# Antibody Fv variants against a DUF2541 protein

The target was a DUF2541 domain-containing protein from Vibrionaceae.

Target sequence: MRVLLTFFVIALTFSQPAFAKGWEHLAERRVTYKEDTDRVNINWFNRDIHQIRLKSKQGIINMDSITLHFRDGSKQVTNDLGILLKGKTSRAINVPRHQSRNLRRVTFKYKSVGNQKTDIAGITKRGIVEIQAKRR

Starting Fv, numbered sequentially along each of its heavy and light chains: VH: EVQLVESGAEVKKPGSSVKVSCKASGGTFSLYFISWVRQAPGQGLEWMGRILPILGFTRYAQKFQGRVTITADESTSTAYMELSSLRSEDTAVYYCARDDDYTDPSSLDYWGQGTTVTVSS VL: QSALTQPASVSGSLGQSVTISCTGTSSYNLDQYPVSWYQQHPGKAPNLMIYDDKRPSGVSNRFSGSKSGNTASLTISGLQAEDEADYYCSSEASSNRIVFGGGTKLTVL

In silico complex, binder last:
């Protein structure tokens, strides 16, 4: 788990041919059955991010909101994102042109669909979400 | 193989309601969306809404919001679409379809045979 | 009306190729959204032909889907008489909602 996460973080600092279609891996998060807030910090200067989206790699994800946090202290909140089934991506969240180099953090409110009973019964699984970005 | 069988044709008066059933077999009912799509005579396809049965989670097209109710019964693998305050322009064929939202884009890969609803005075 | 615009009709000769277009709006740009295609013969339920650029099992390889910018295209090569039907594009609007194009009648000459 930690080795895999470290590998993904290191991969984000290098050019990745697998992302040639413009979407890059930023992070992966395990999602609980209770609504919680997760975050991705944008650690490198001059990242020119055009769009952000989520992909469910496992489980069904109930999306509440995504918040973009900018270096000038402003925020952009997107609500009503709906349900992501396994393999599905959210609609893209646009980063305003004048803020594309100022994105410092993305936060997510979401939860896995199901509960412990449905998990044990094999009906649901805890979500695994990939956060992706498209640069200009 | 997935099969969807809808209830029989209906003739309704303006102002009444209709409830169409869609019984699924041959698949995992609770984990797939079921969409409802209608088609008026000589017209195109019009998406009405969808349900994810395990959650009872629904989404409706804006045009039908407030008049349509989509429900599901997991124990019978049956979805229902109820349209209220019927008008003559609601005369159409009403389809249910399995909504495979595990692919991108979502796709309606199995369809019911359609239920003709006629609204006339 | 519909967020997806299709031509009302197209025609092609037997054995030729035809392309049916599906164009989004400025607010619903298909560059961001994959598109599905459905075929419907008179009196029958629609059939899924293409989702994004993929074919369901049993759909002829004469059917292909592509997309460039805000326009998706269904291409049918080697036209046959049974290809004469109505064709609909669809895509997912925001928040788990689906939209259909207005439909295109294909006539095989």
């Amino acid at each position: 788990m930690r080795v895999l996460l470290t590998f993904f973080v290191i991969a984000l600092t290098f050019s990745q041919p697998a992302f040639a279609k413009g979407w890059e891996h930023l992070a992966e998060r395990r999602v609980t059955y209770k609504e919680d807030t997760d975050r991705v910090n944008i650690n490198w200067f001059n990242r020119d991010i055009h769009q952000i989206r989520l992909k469910s790699k496992q489980g069904i994800i109930n999306m509440d909101s995504i918040t973009l946090h900018f270096r000038d202290g402003s925020k952009q909140v997107t609500n009503d994102l709906g349900i992501l089934l396994k393999g599905k991506t959210s609609r893209a969240i646009n980063v305003p042109r004048h803020q594309s180099r100022n994105l410092r953090r993305v936060t997510f409110k979401y939860k896995s669909v199901g509960n412990q009973k449905t998990d044990i019964a094999g009906i649901t699984k805890r979500g695994i979400v990939e956060i992706q970005a498209k640069r200009r | 193989e997935v099969q969807l069988v809808e209830s029989g044709a209906e003739v309704k008066k303006p102002g009444s309601s209709v409830k169409v059933s869609c019984k699924a077999s041959g698949g995992t009912f609770s984990l797939y969306f079921i969409s409802w799509v209608r088609q008026a005579p000589g017209q195109g396809l019009e998406w009405m809404g969808r349900i994810l049965p395990i959650l009872g989670f629904t989404r409706y097209a804006q045009k039908f919001q407030g008049r349509v109710t989509i429900t599901a019964d997991e124990s019978t693998s049956t979805a229902y679409m109820e349209l209220s305050s019927l008008r003559s322009e609601d005369t159409a064929v009403y389809y249910c379809a399995r909504d495979d939202d595990y692919t991108d884009p979502s796709s309606l890969d199995y369809w019911g045979q359609g239920t003709t609803v006629t609204v006339s005075s | 009306q519909s967020a997806l615009t299709q031509p009302a009709s197209v025609s092609g000769s037997l054995g030729q190729s035809v392309t049916i277009s599906c164009t989004g709006t400025s607010s619903y740009n298909l560059d961001q959204y994959p598109v599905s295609w459905y075929q419907q013969h008179p009196g029958k339920a629609p059939n899924l032909m293409i989702y994004d650029d993929k074919r369901p099992s049993g759909v002829s390889n004469r059917f292909s889907g592509s997309k460039s910018g805000n326009t998706a295209s269904l291409t049918i090569s080697g036209l046959q008489a049974e290809d004469e039907a109505d064709y609909y594009c669809s895509s997912e609007a925001s928040s788990n909602r689906i939209v259909f194009g207005g439909g295109t009648k294909l006539t095989v000459l």

All structures were predicted by computer, and every effect was calculated from the modelled interface rather than measured.

## CDR-H3 and CDR-L3

Round 1 introduced heavy p.Asp101Trp in CDR-H3. The aspartate had rested against target Leu85 and Lys88, forming a salt bridge with the lysine. The predicted effect was negative relative to the parent, meaning the best design so far. The tryptophan variant could not be placed reliably on the target, so it remained uncertain whether the bulky ring had crowded this loop.

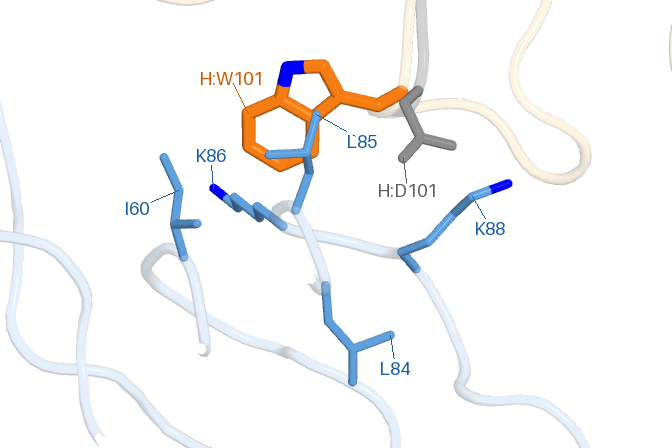
Heavy p.Asp101Trp is laid onto the parent's pose, with the old side chain in gray, the new one in orange, and target residues including Leu85 and Lys88 in blue. Only one of the repeated predictions is pictured each time, with dashes for its possible hydrogen bonds; only those that persist from model to model count as bonds in the text.

In round 2, light p.Asn96Trp replaced a CDR-L3 asparagine that lay against target Gly82 and Ile83 and hydrogen-bonded to the Ile83 backbone. Its predicted effect was negative, and no dependable binding arrangement emerged. A compact amide can approach a main chain closely, and an indole probably could not reproduce that fit.

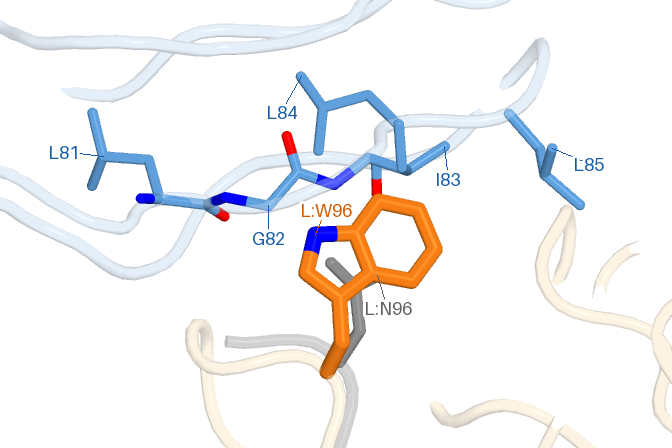
Light p.Asn96Trp is overlaid on the parent's pose beside target Leu81 through Leu85.

Round 3 tested heavy p.Pro105Ala, at a CDR-H3 proline that only grazed target Lys88. The replacement had a negative predicted effect and left the antibody's placement uncertain. So faint a contact explained little, although proline restricts backbone motion and may have helped to shape the loop.

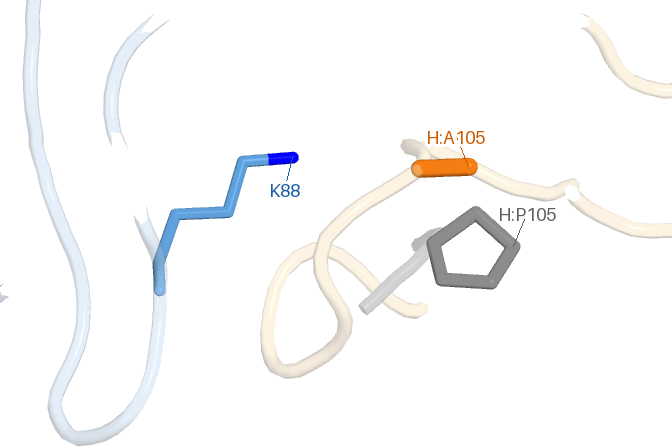
Heavy p.Pro105Ala is shown with target Lys88.

Light p.Asn96Ser, in round 4, returned to the asparagine that held target Gly82 and Ile83. The predicted effect was negative, with no well-defined complex. Serine is polar too, but its shorter side chain may have been unable to supply the same packing and hydrogen bond.

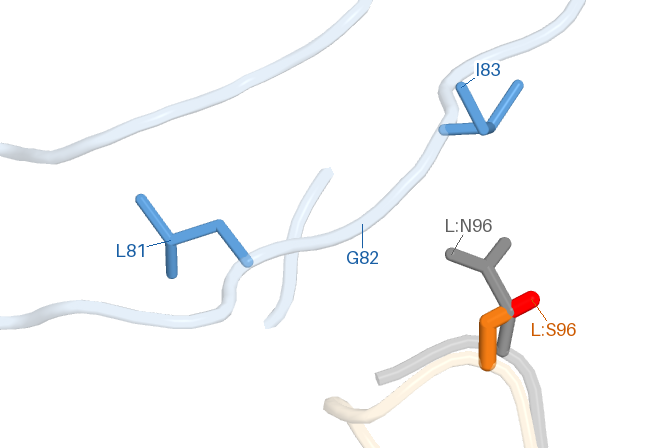
Light p.Asn96Ser is superimposed on the parent's pose near target Leu81, Gly82 and Ile83.

## CDR-L1 and the heavy-chain loops

Round 5 brought light p.Pro34Gln to CDR-L1, where the proline had no lasting contact with the target. The predicted effect was positive, and this variant became the parent. Glutamine made no lasting contact either, so direct interactions did not account for the gain. Removing the proline ring may have let the loop settle differently.

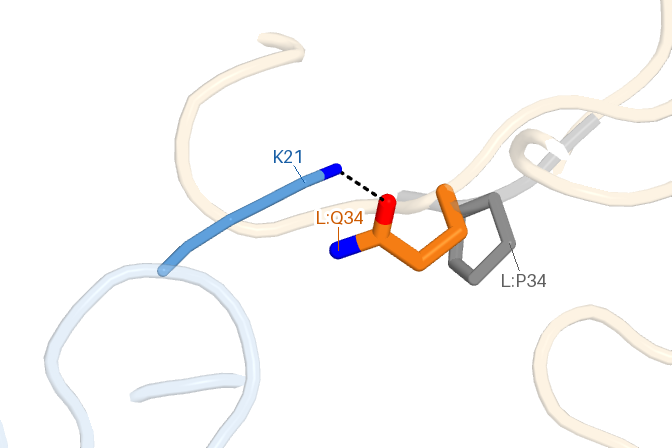
Light p.Pro34Gln appears with target Lys21.

In round 6, heavy p.Asp101Ser removed the aspartate that touched target Leu85 and paired with Lys88. This had a positive predicted effect and was carried forward. Serine merely brushed target Lys86, but contacts shifted around it. Heavy Asp99 took up a salt bridge with target Lys88, heavy Leu31 met target Ile60, and heavy Phe33 reached target Ile83, while heavy Tyr102 left target Leu85. The benefit plausibly came from this rearrangement, which kept the lysine paired and added hydrophobic packing, more than from serine itself.

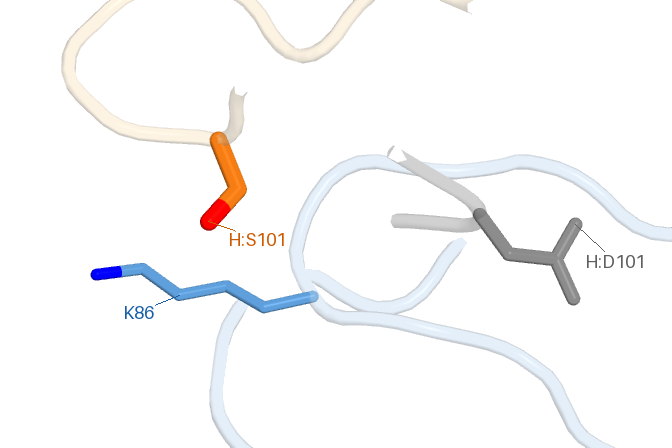
Heavy p.Asp101Ser is shown near target Lys86, with the earlier binder laid onto the variant's pose.

Round 7 made heavy p.Phe57Val in CDR-H2, whose phenylalanine ring had leaned on target Ile83. The predicted effect was strongly negative. Valine scarcely reached the isoleucine, suggesting that hydrophobic character was insufficient without the length and broad face of the ring.

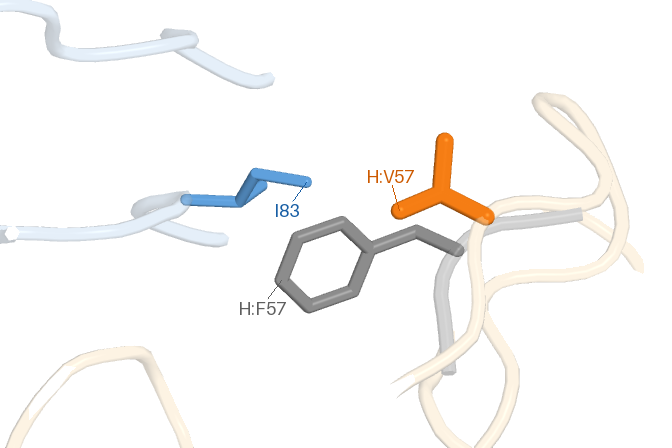
Heavy p.Phe57Val is drawn beside target Ile83.

Heavy p.Ser106Asp, in round 8, changed a CDR-H3 serine with no regular partner on the target. The predicted effect was neutral, so the parent was retained. Aspartate found no partner either, and its added charge apparently mattered little there.

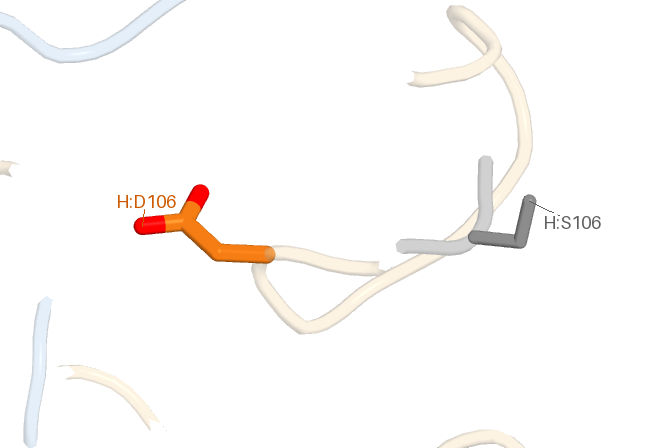
Heavy p.Ser106Asp is shown with the earlier binder laid onto the variant's pose and no target residue near enough to draw.

## The light-chain contacts and CDR-H3

Round 9 examined light p.Gln32Thr in CDR-L1. This glutamine had hydrogen-bonded to target Gln51 in the starting design. In the current parent it lay against target Asn94 and hydrogen-bonded to the main chain of target Ala92, partly through its own backbone. A large negative effect was predicted, and the variant lacked a trustworthy placement. Threonine is shorter and branches close to the backbone, so it may have both lost reach and disturbed the main-chain pairing.

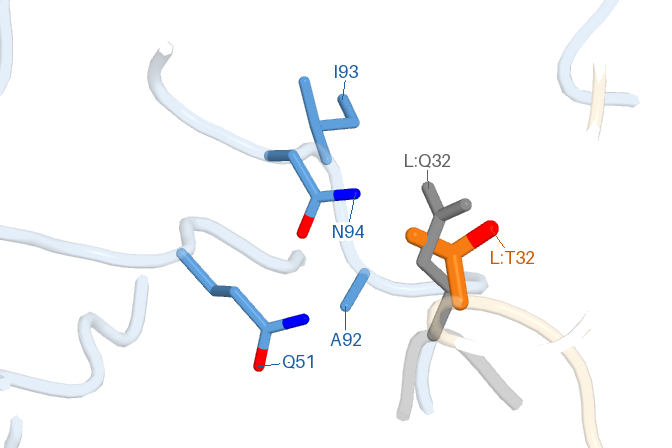
Light p.Gln32Thr appears with target Gln51, Ala92, Ile93 and Asn94.

In round 10, light p.Asn96Tyr replaced the asparagine that still sat against target Gly82 and Ile83, bonded to the latter's backbone. The predicted effect was sharply negative, and the binding geometry was unresolved. Taken with tryptophan and serine, this suggested that the site depended on both the size of asparagine and the geometry of its amide.

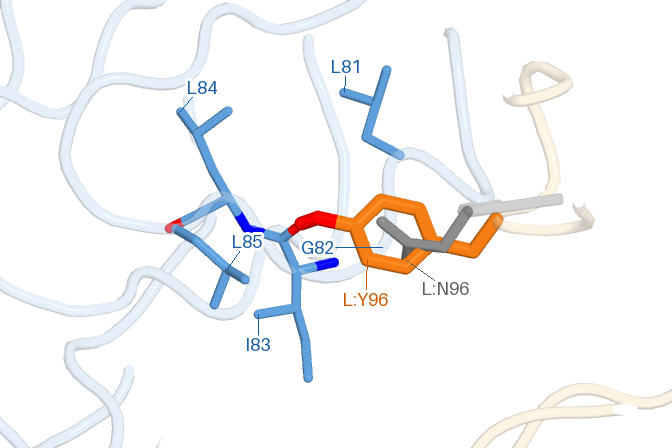
Light p.Asn96Tyr is shown alongside target Leu81 through Leu85.

Round 11 introduced light p.Tyr33Arg, at a CDR-L1 tyrosine that rested on target Arg91. The replacement carried a strongly negative predicted effect, with no reliable model of its contacts. An aromatic ring offers arginine a flat surface to lie against, whereas a second arginine may have brought charge repulsion.

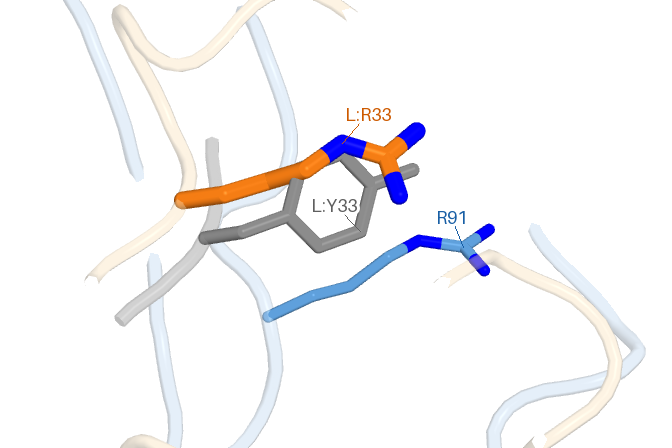
Light p.Tyr33Arg is laid onto the parent's pose next to target Arg91.

Heavy p.Tyr102Asp followed in round 12. This CDR-H3 tyrosine had touched target Leu85 and Lys86 at the start, but had no persistent target contact in the parent. The predicted effect was positive, making the variant the new parent. Aspartate also lacked a persistent partner, so contacts did not explain the result. Longer-range attraction to target Lys86 and Lys88 was one possibility.

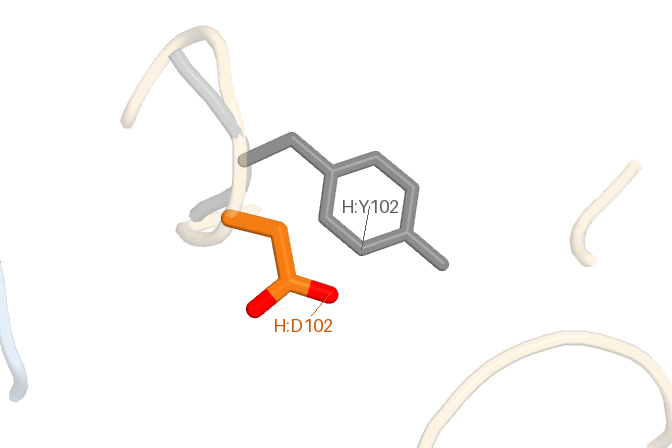
Heavy p.Tyr102Asp is shown with no target residue close enough to include.

In round 13, light p.Tyr33Gln exchanged the ring lying on target Arg91 for an uncharged amide. The predicted effect was strongly negative. Glutamine did not engage the target consistently, and nearby light Asp31 lost its hydrogen bonds to target His50 and Gln51. Heavy Arg59 gained a salt bridge with target Asp80, and light Ser95 gained packing and a hydrogen bond at target Leu81, but these did not compensate. Since charged and uncharged replacements both fared badly, loss of the tyrosine ring was a likelier common cause than repulsion.

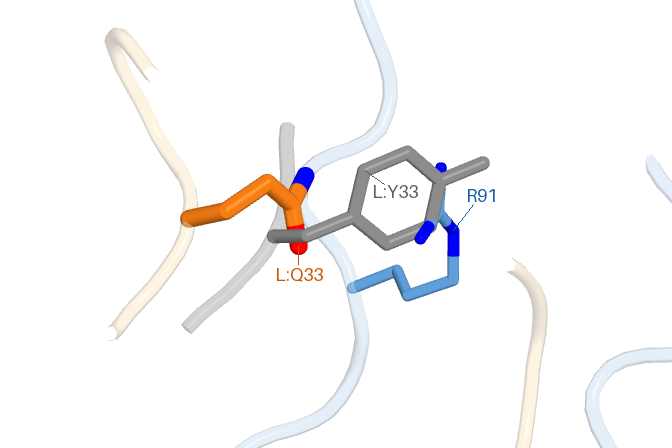
Light p.Tyr33Gln is drawn with target Arg91.

## CDR-H3 and CDR-H1

Round 14 applied heavy p.Ser101Asp, restoring the starting residue where serine lightly touched target Lys86. The predicted effect was essentially neutral, and the parent kept serine. The aspartate now only skimmed target Lys88, without its former salt bridge. The advantage of serine in round 6 therefore seemed to depend on the surrounding sequence and pose.

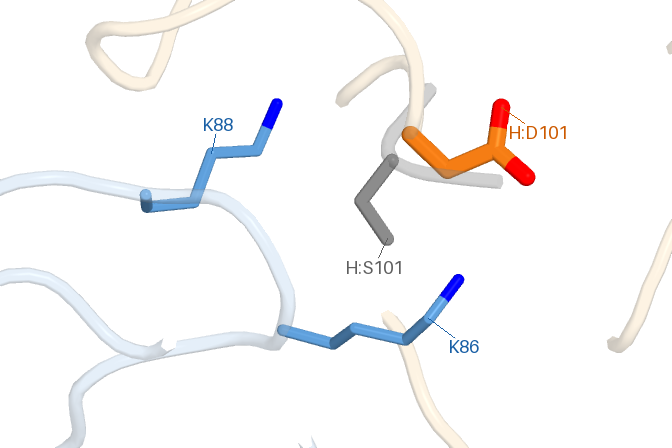
Heavy p.Ser101Asp appears with target Lys86 and Lys88.

Heavy p.Leu31Phe, in round 15, altered the CDR-H1 leucine that nestled against target Ile60. Its predicted effect was negative. Phenylalanine made only glancing contact with target Ile60, Leu85 and Ile123, so the flat ring probably matched this patch less well than the branched leucine had.

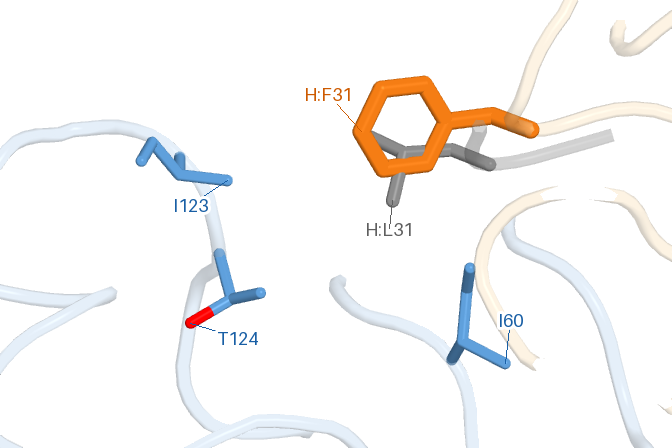
Heavy p.Leu31Phe is shown with target Ile60, Ile123 and Thr124.

Round 16 tested heavy p.Leu31Trp at the same leucine, still in contact with target Ile60. A negative effect was predicted, and the parent stood. Tryptophan did pack against target Ile60, Ile123 and Thr124, so lost contact was not the explanation. Both aromatic replacements pointed to shape mattering more here than the amount of surface touched.

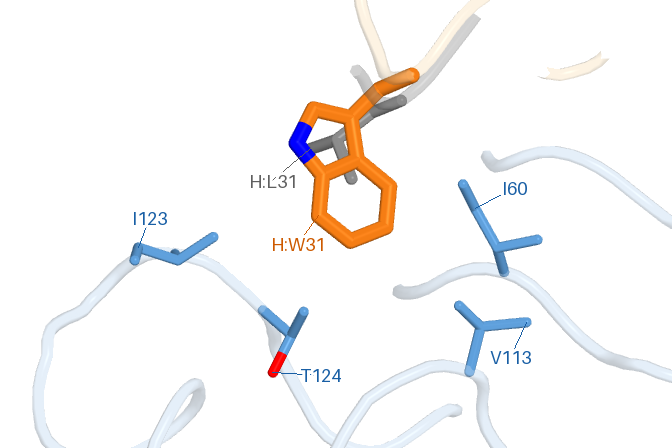
Heavy p.Leu31Trp is shown among target Ile60, Val113, Ile123 and Thr124.

## The whole interface

The best design in the series was the parent from round 12, combining heavy p.Asp101Ser/p.Tyr102Asp with light p.Pro34Gln. Against the starting design, their joint predicted effect was strongly positive, and the interface was modelled with confidence.

Its sequence was: VH: EVQLVESGAEVKKPGSSVKVSCKASGGTFSLYFISWVRQAPGQGLEWMGRILPILGFTRYAQKFQGRVTITADESTSTAYMELSSLRSEDTAVYYCARDDSDTDPSSLDYWGQGTTVTVSS VL: QSALTQPASVSGSLGQSVTISCTGTSSYNLDQYQVSWYQQHPGKAPNLMIYDDKRPSGVSNRFSGSKSGNTASLTISGLQAEDEADYYCSSEASSNRIVFGGGTKLTVL

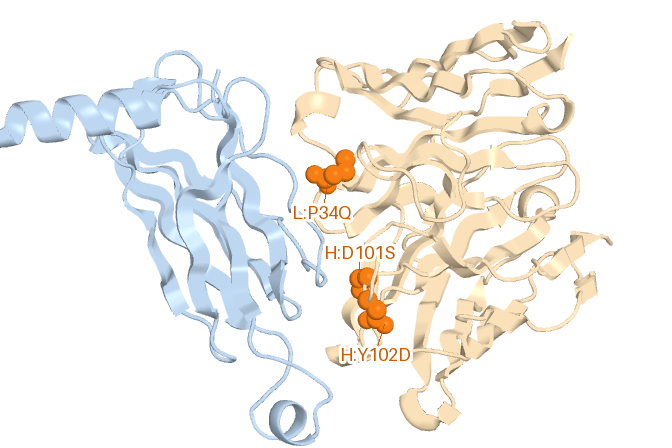
The whole final complex shows the target in pale blue, the binder in pale orange, and the side chains that differ from the start as orange spheres.

On the heavy chain, the predictions favored hydrophobic side chains fitted to the target's hydrophobic loop residues. Heavy Phe57 and Phe33 covered target Ile83, heavy Phe33 and Leu52 met target Leu85, heavy Leu55 met target Val113, and heavy Leu31 met target Ile60. Of these, only positions 57 and 31 were varied, with a ring preferred at the former and leucine at the latter. Heavy Asp99 supplied an acidic partner for target Lys88.

On the light chain, the predictions favored amides that could engage the target's backbone, with light Asn96 at target Ile83 and light Gln32 at target Ala92, together with the ring of light Tyr33 on target Arg91. Hydrogen bonds from light Asp31 to target His50 and Gln51, and from light Ser94 and Ser95 to target Asp80, completed the modelled interface, although these positions were never varied.

Overall, the predictions argued against shrinking heavy Phe57, enlarging heavy Leu31, placing tryptophan at heavy position 101, or giving up heavy Pro105 or light Gln32, Tyr33 or Asn96. They favored keeping those residues and using polar or acidic side chains at light position 34 and heavy positions 101 and 102, which ended with little or no direct contact with the target.